# Designing a minibinder for a HigA2-like protein

The target is a HigA2-like helix-turn-helix domain-containing protein from Neorickettsia, possibly a single domain of it.

Target sequence: MLKDIVRDDKISEGGEYVDVDRFSISDPSQLSDVRSILVKRISQIIAYNNWSQKYAASLLKIDQPKVSQIKSFKTEGFSLERLLKFFILLGWKVDVRLTK

Starting binder: MLTLFIKPFKPKNKNLAFLPVVDDPEEGTMTLTMAAAPNAPGKKRFLRKFSRTLRFNLRLFYRANGVSEEEIEEYEYEDEDEDEDEDEDEDEDQ

This is the structural model for those sequences.
């Protein structure tokens, strides 16, 4: 579970964050935890569909080493922007709201 | 504050793709949404516009919170794939 994200946004904690389709961030220091959640979610999608790494790579438009990194929950080299594009490529709707 | 909503997208129209950007000056918010059916025409172009718009607004969010330019580059770093050093090629979002 992402400790800093859950504590900072104060919306949900522990198992209640099973609805990973919503994140609220008030401070950029939370971004590494959000990226970790997103990588795990993408890895779960790949696993539930039983996709090979080659097929997942074709869906995400990346090479297989990058898919292996996702399946190992590695966030290095994956910006928030890139991870959100992955969800769109997998057929998910992505909504980003910024408050000035 | 940055809020993300991510949910499955199951369009009736297999060619549907959209990228609305909504400014609400009364609330001081900007909302950027994208979804695309698997074979929607123009999806790559929409993805590029999504990426450019998101990056611009994320940088505003970072700077408003005192993040240095070096740290912003770390947040935006991507391994060499298609886009690692191509962020400068994305200067069309200037």
């Amino acid at each position: 579970m992402l400790k800093d994200i859950v504590r900072d946004d104060k919306i949900s904690e522990g198992g209640e964050y099973v609805d990973v389709d919503r994140f609220s961030i008030s401070d950029p220091s939370q971004l590494s935890d959000v990226r970790s959640i997103l990588v795990k979610r993408i890895s779960q999608i790949i696993a539930y569909n039983n996709w090979s790494q080659k097929y997942a790579a074709s869906l995400l438009k990346i090479d297989q080493p990058k898919v292996s990194q996702i399946k190992s929950f590695k966030t290095e080299g994956f910006s928030l922007e890139r991870l959100l594009k992955f969800f769109i490529l997998l057929g998910w709707k992505v909504d980003v709201r910024l408050t000035k | 504050m940055l809020t993300l909503f991510i949910k499955p997208f199951k369009p009736k129209n297999k060619n549907l793709a959209f990228l609305p950007v909504v400014d609400d000056p009364e609330e001081g918010t900007m909302t950027l949404t994208m979804a695309a059916a698997p074979n929607a025409p123009g999806k790559k172009r929409f993805l590029r516009k999504f990426s450019r718009t998101l990056r611009f607004n994320l940088r505003l969010f970072y700077r408003a919170n005192g993040v240095s330019e070096e740290e912003i580059e770390e947040y935006e770093y991507e391994d060499e794939d298609e886009d690692e050093d191509e962020d400068e090629d994305e200067d069309e979002d200037q």

The site includes two target strands, D21–I25 and W92–T99, and the neighboring helices. The binder's first strand pairs with both, and its third strand also pairs with the latter. Its first helix covers a largely hydrophobic surface, and its acidic tail reaches target K66 and R82.

All structures and binding outcomes here are computed predictions, not measurements. Each design is compared with its parent, the best design so far. Residues belong to the binder unless marked as the target's.

## The strands and their surroundings

The first design is F5→E + P38→I + E78→D. In the first strand, F5 lies against target R22 and D95. Loop residue P38 has no lasting contact, and E78 in the tail bonds to target S79 and R82 near the like-charged target E81. Following these replacements, the binder is predicted to bind more tightly, and all three carry forward.

E5 keeps the backbone bond to target D95, I38 reaches target W51 and L90, and D78 hydrogen-bonds to target S79 without crowding target E81. Added hydrophobic contact and reduced repulsion may both help, but their effects cannot be separated.

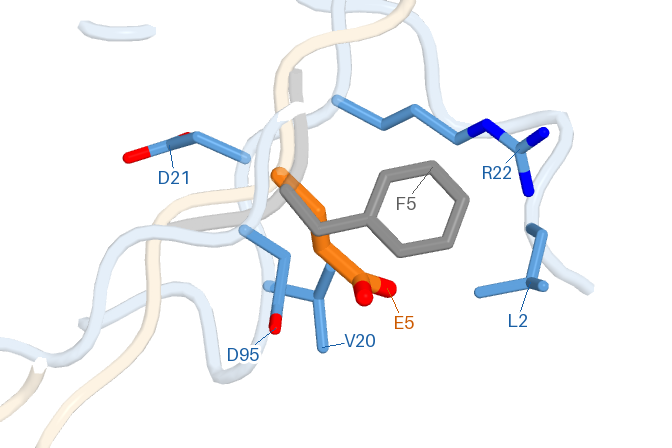
F5→E near target V20, R22 and D95, with the old side chain gray, the new one orange and target residues blue. Each close-up shows one of several predicted models, with close polar atoms joined by dashes; the description keeps to bonds found in a majority of the models.

T31→D alters a third-strand residue that only grazes target V96 and R97. Here is what it does: it sharply lowers predicted affinity. D31 forms a salt bridge with target R97, but I38 loses target W51 and L90. That loss, or aspartate's poor fit to strands, may outweigh the new pair.

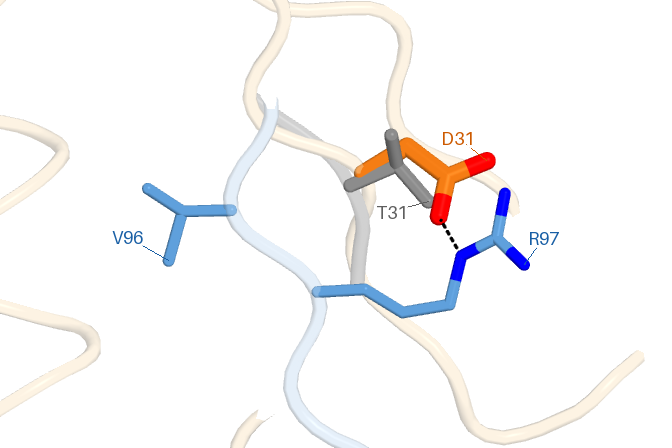
T31→D beside target V96 and R97.

Next comes L4→Y + K7→I + R55→K. L4 nestles among target F23, I25, L80, L84 and V96, K7 touches target V20 and K93, and R55 forms a salt bridge with target E81. Should these be adopted, the target is expected to be held far more weakly. The binder shifts, the salt bridge disappears, and positions 2, 4 and 7 lose backbone bonds. Tyrosine may be too bulky here, though it is not tested alone.

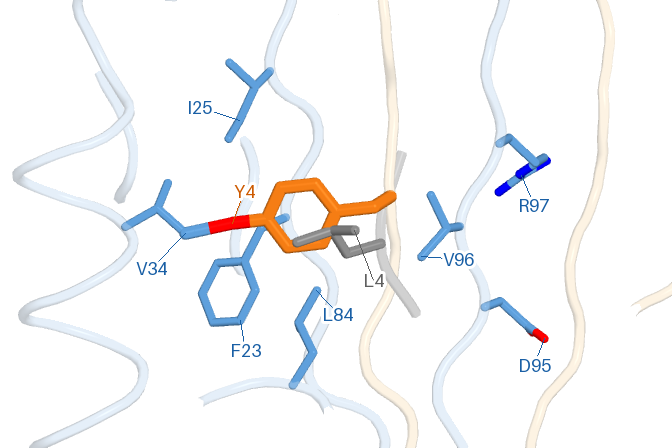
L4→Y among target F23, I25, L84 and V96.

In T3→Q + I6→Y + L47→D, the original T3 pairs with the backbone of target R97, I6 contacts target F87 and W92, and the helical L47 meets target I88 and L89. This combination greatly weakens modelled binding. No reliable arrangement emerges, so crowding at position 6 and buried charge at 47 are only possible explanations.

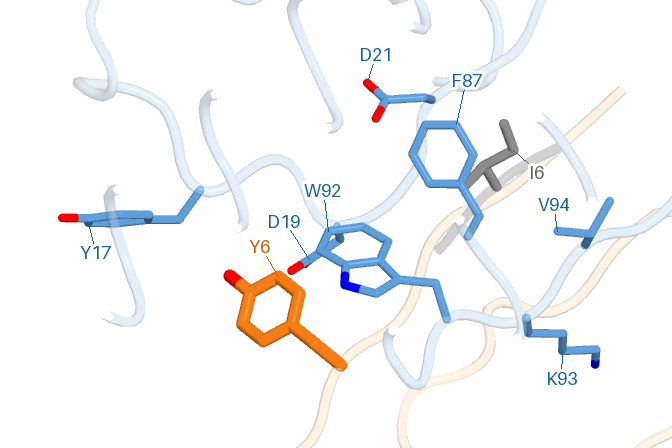
I6→Y, overlaid on the parent's pose, near target F87 and W92.

K7→T isolates the lysine resting on target V20 and K93. Following this replacement, the binder is predicted to bind about as tightly as the parent, which is retained. T7 gives up that packing but keeps the backbone bond to target K93, suggesting that the long side chain is dispensable.

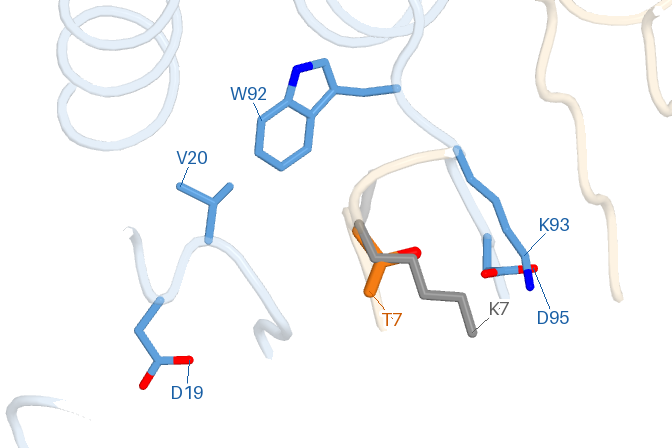
K7→T near target V20 and K93.

## The first helix and the sheet

Consider A36→Y + F61→M + Y62→V. In the third strand, A36 skims target I88, G91 and W92. In the helix, F61 covers target I25–P28 and L98, and Y62 meets target P28 and L31. The effect is a steep fall in predicted affinity. The binder cannot be placed with confidence. Losing two aromatic rings could be responsible, as could added bulk at position 36.

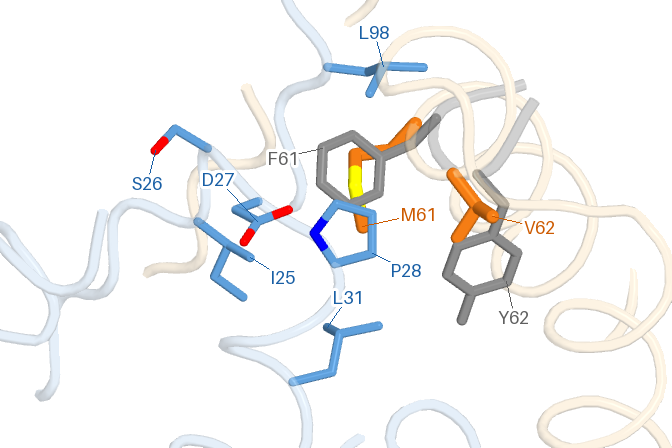
F61→M + Y62→V near target I25, P28, L31 and L98.

K7→V + G28→T + M34→F changes that same lysine and two third-strand residues. G28 pairs with the backbone of target K100, while M34 pairs with target V94 and touches target I88. My read of the prediction is a large loss in affinity. V7 and F34 keep their backbone bonds, but T28 does not. Glycine may permit a conformation that threonine resists, though the other replacements could contribute.

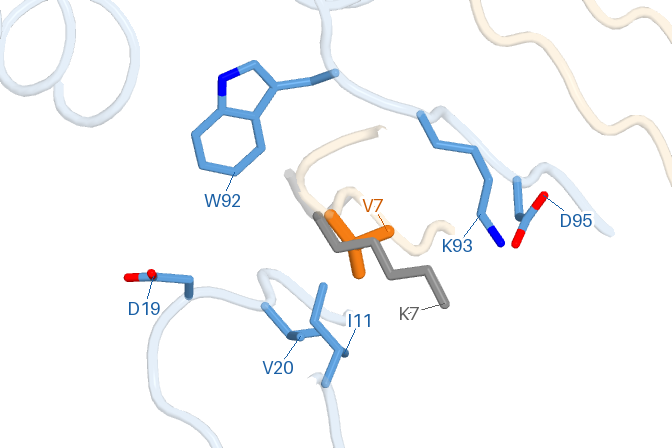
K7→V near target V20 and K93.

N57→M replaces a helix residue that just brushes target L98. With it, the target is expected to be held more tightly, and this design becomes the parent. M57 lies against target V96 and R97, and L60 now reaches target L98. A flexible, nonpolar side chain probably covers this strand better than a short amide.

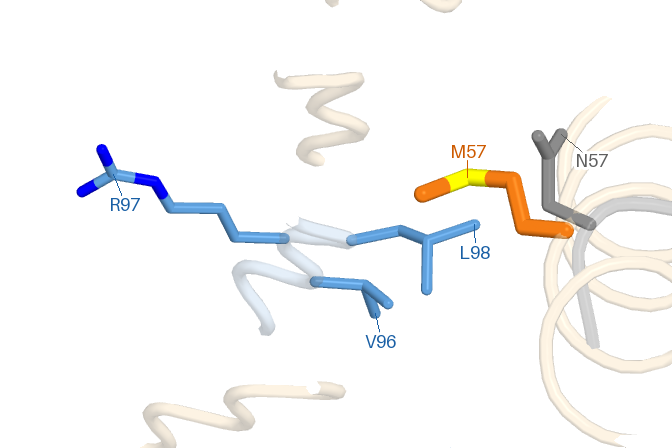
N57→M beside target V96, R97 and L98.

P20→E falls in the second strand, where proline makes no consistent target contact. It strengthens modelled binding and carries forward. E20 makes none either, but I38 gains target L59, F50 gains target L84, and S51 hydrogen-bonds to target K85. The benefit seems indirect, perhaps because removing proline regularizes the strand.

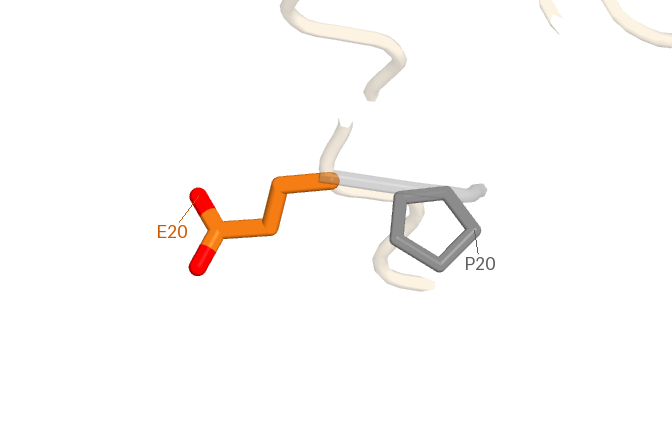
P20→E, with no target residue close enough to draw.

N65→K changes a helix residue resting on target P28. Following it, predicted binding is about as tight as before, so the parent stays. K65 keeps that contact and adds a hydrogen bond to the backbone of target S26, which may do little more than replace a bond to water.

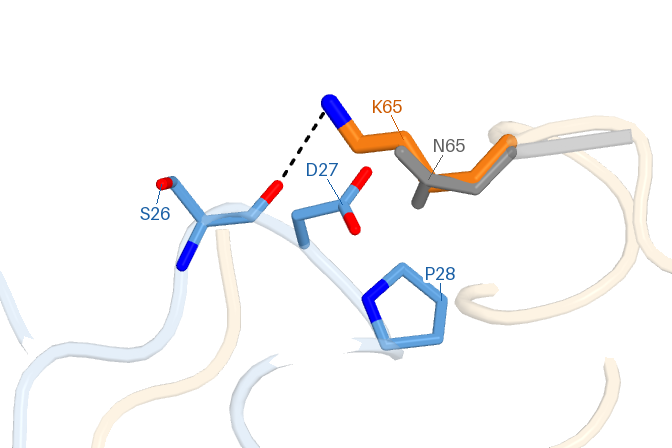
N65→K near target S26, D27 and P28.

## The paired strands and the acidic tail

M1→Q alters the first residue, whose backbone pairs with target T99. Its effect is to lower predicted affinity. That pairing survives, while E5 loses target R22 and F9 loses its backbone bond to target G91. The local contacts do not explain the result.

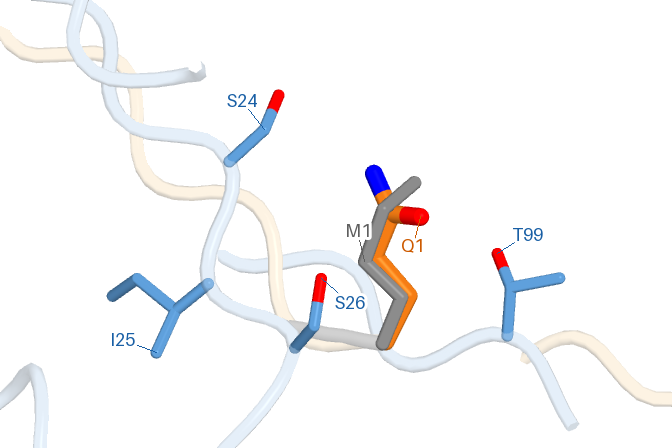
M1→Q near target S24, S26 and T99.

In L4→V + T29→V + L32→Q, L4 starts among target F23, I25, L80 and V96, T29 touches target T99, and L32 pairs with target V96. The prediction reads as a large loss in affinity. V4 no longer reaches target I25 or L80, and positions 28, 30 and 32 lose backbone bonds. The third strand appears to peel away, though no single replacement can be blamed.

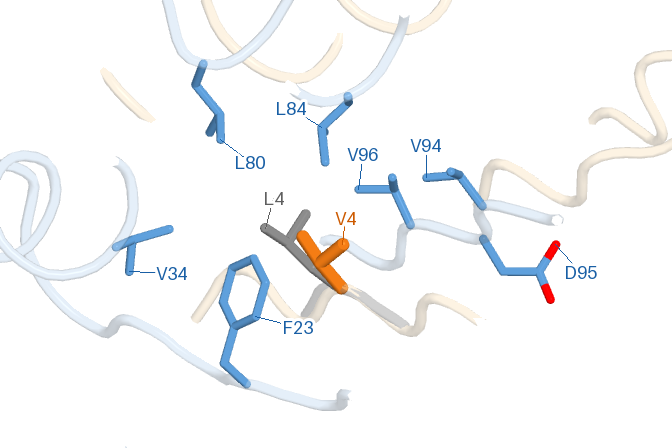
L4→V among target F23, L80, L84 and V96.

E80→D shortens a tail residue that forms a salt bridge with target R82. Should it be adopted, the target is expected to be held about equally tightly, and the parent is kept. D80 loses the bridge and sits near the like-charged target D63, so this bridge probably contributes little.

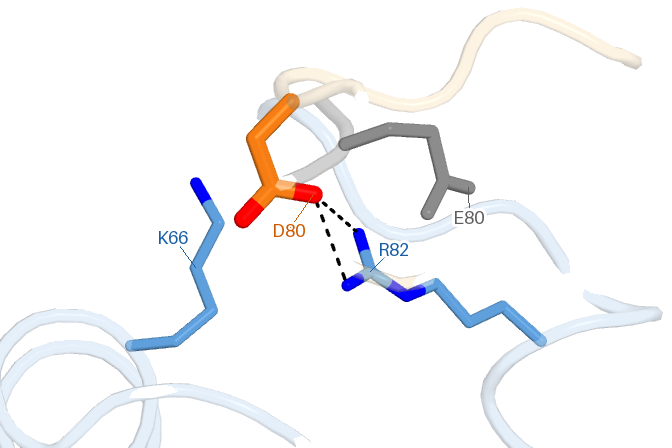
E80→D near target K66 and R82.

F9→Y adds a hydroxyl to a loop residue that touches target W92 and K93 and bonds to the backbone of target G91. This leaves modelled binding essentially as is, and F9 stays. Y9 makes the same contacts, suggesting that either ring serves.

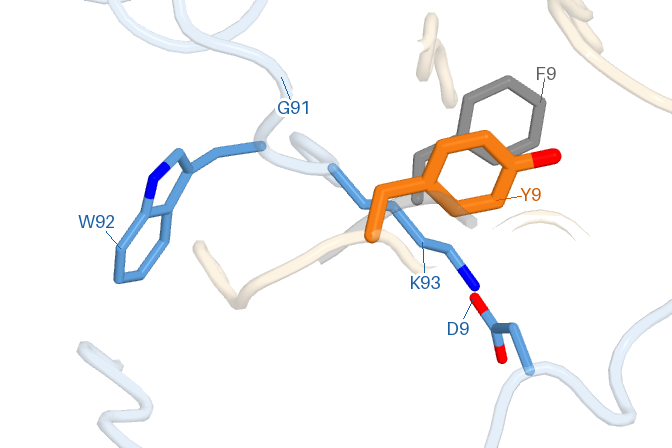
F9→Y beside target G91, W92 and K93.

D78→W replaces the tail aspartate that hydrogen-bonds to target S79 and touches target R82. Following it, the binder is predicted to bind less tightly. W78 lies against target R35, G77 and S79, but those hydrogen bonds vanish and D79 releases target G77. Bulk apparently cannot replace this polar anchoring.

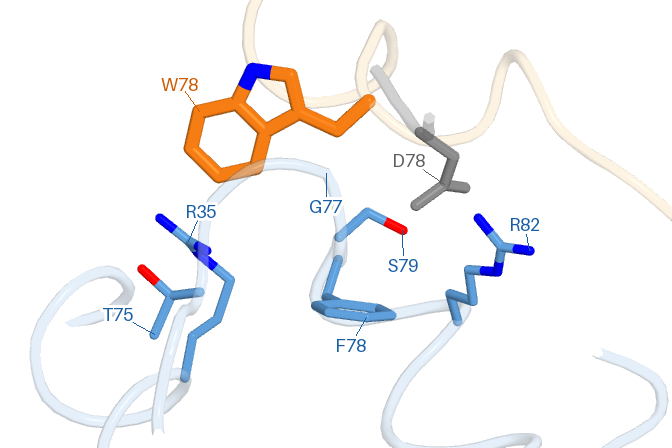
D78→W near target R35, G77, S79 and R82.

In M1→I + V67→E + E76→A, M1 pairs with target T99, loop residue V67 touches target P28, and E76 in the second helix grazes target S79. Together the replacements sharply lower predicted affinity. I1 keeps its pairing, E67 sits near the negative target D27, and D78 loses its bonds to target S79. Repulsion and a loosened tail are plausible causes, neither tested alone.

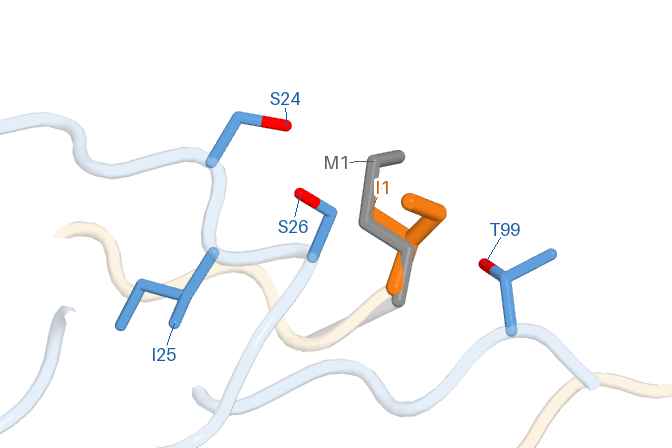
M1→I near target S26 and T99.

## The whole interface

The best design carries F5→E + P20→E + P38→I + N57→M + E78→D. It is predicted to bind far better than the starting binder, with a confidently modelled interface.

Final sequence: MLTLEIKPFKPKNKNLAFLEVVDDPEEGTMTLTMAAAINAPGKKRFLRKFSRTLRFMLRLFYRANGVSEEEIEEYEYDDEDEDEDEDEDEDEDQ

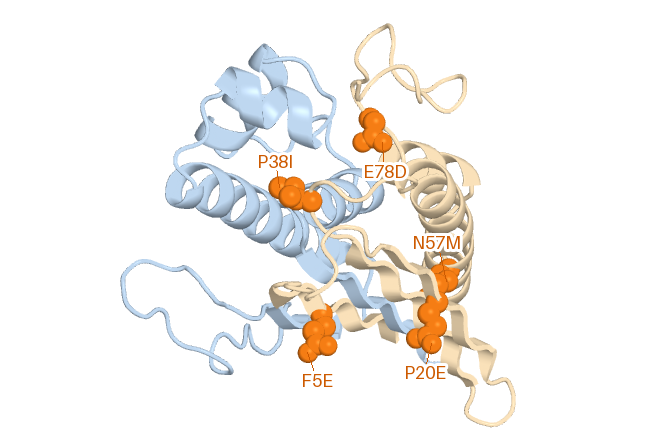
The final complex, with the target pale blue, the binder pale orange and side chains that differ from the start as orange spheres.

The predictions favor intact backbone pairing through the first and third strands, supported by hydrophobic side chains. In the best design these are aliphatic at L4, I6, I38 and L47, and aromatic at F61 and Y62, although those positions are only changed in combinations. Single replacements support methionine at 1 and 57, glutamate over proline at 20, threonine over aspartate at 31, and a small hydrogen-bonding residue over tryptophan at 78. Positions 7, 9, 65 and 80 each tolerate an alternative.

The predictions argue against disturbing strand pairing or the bonds to target S79. More tentatively, they disfavor resizing well-packed side chains, placing charge against target I88 and L89, and adding an acid beside target D27.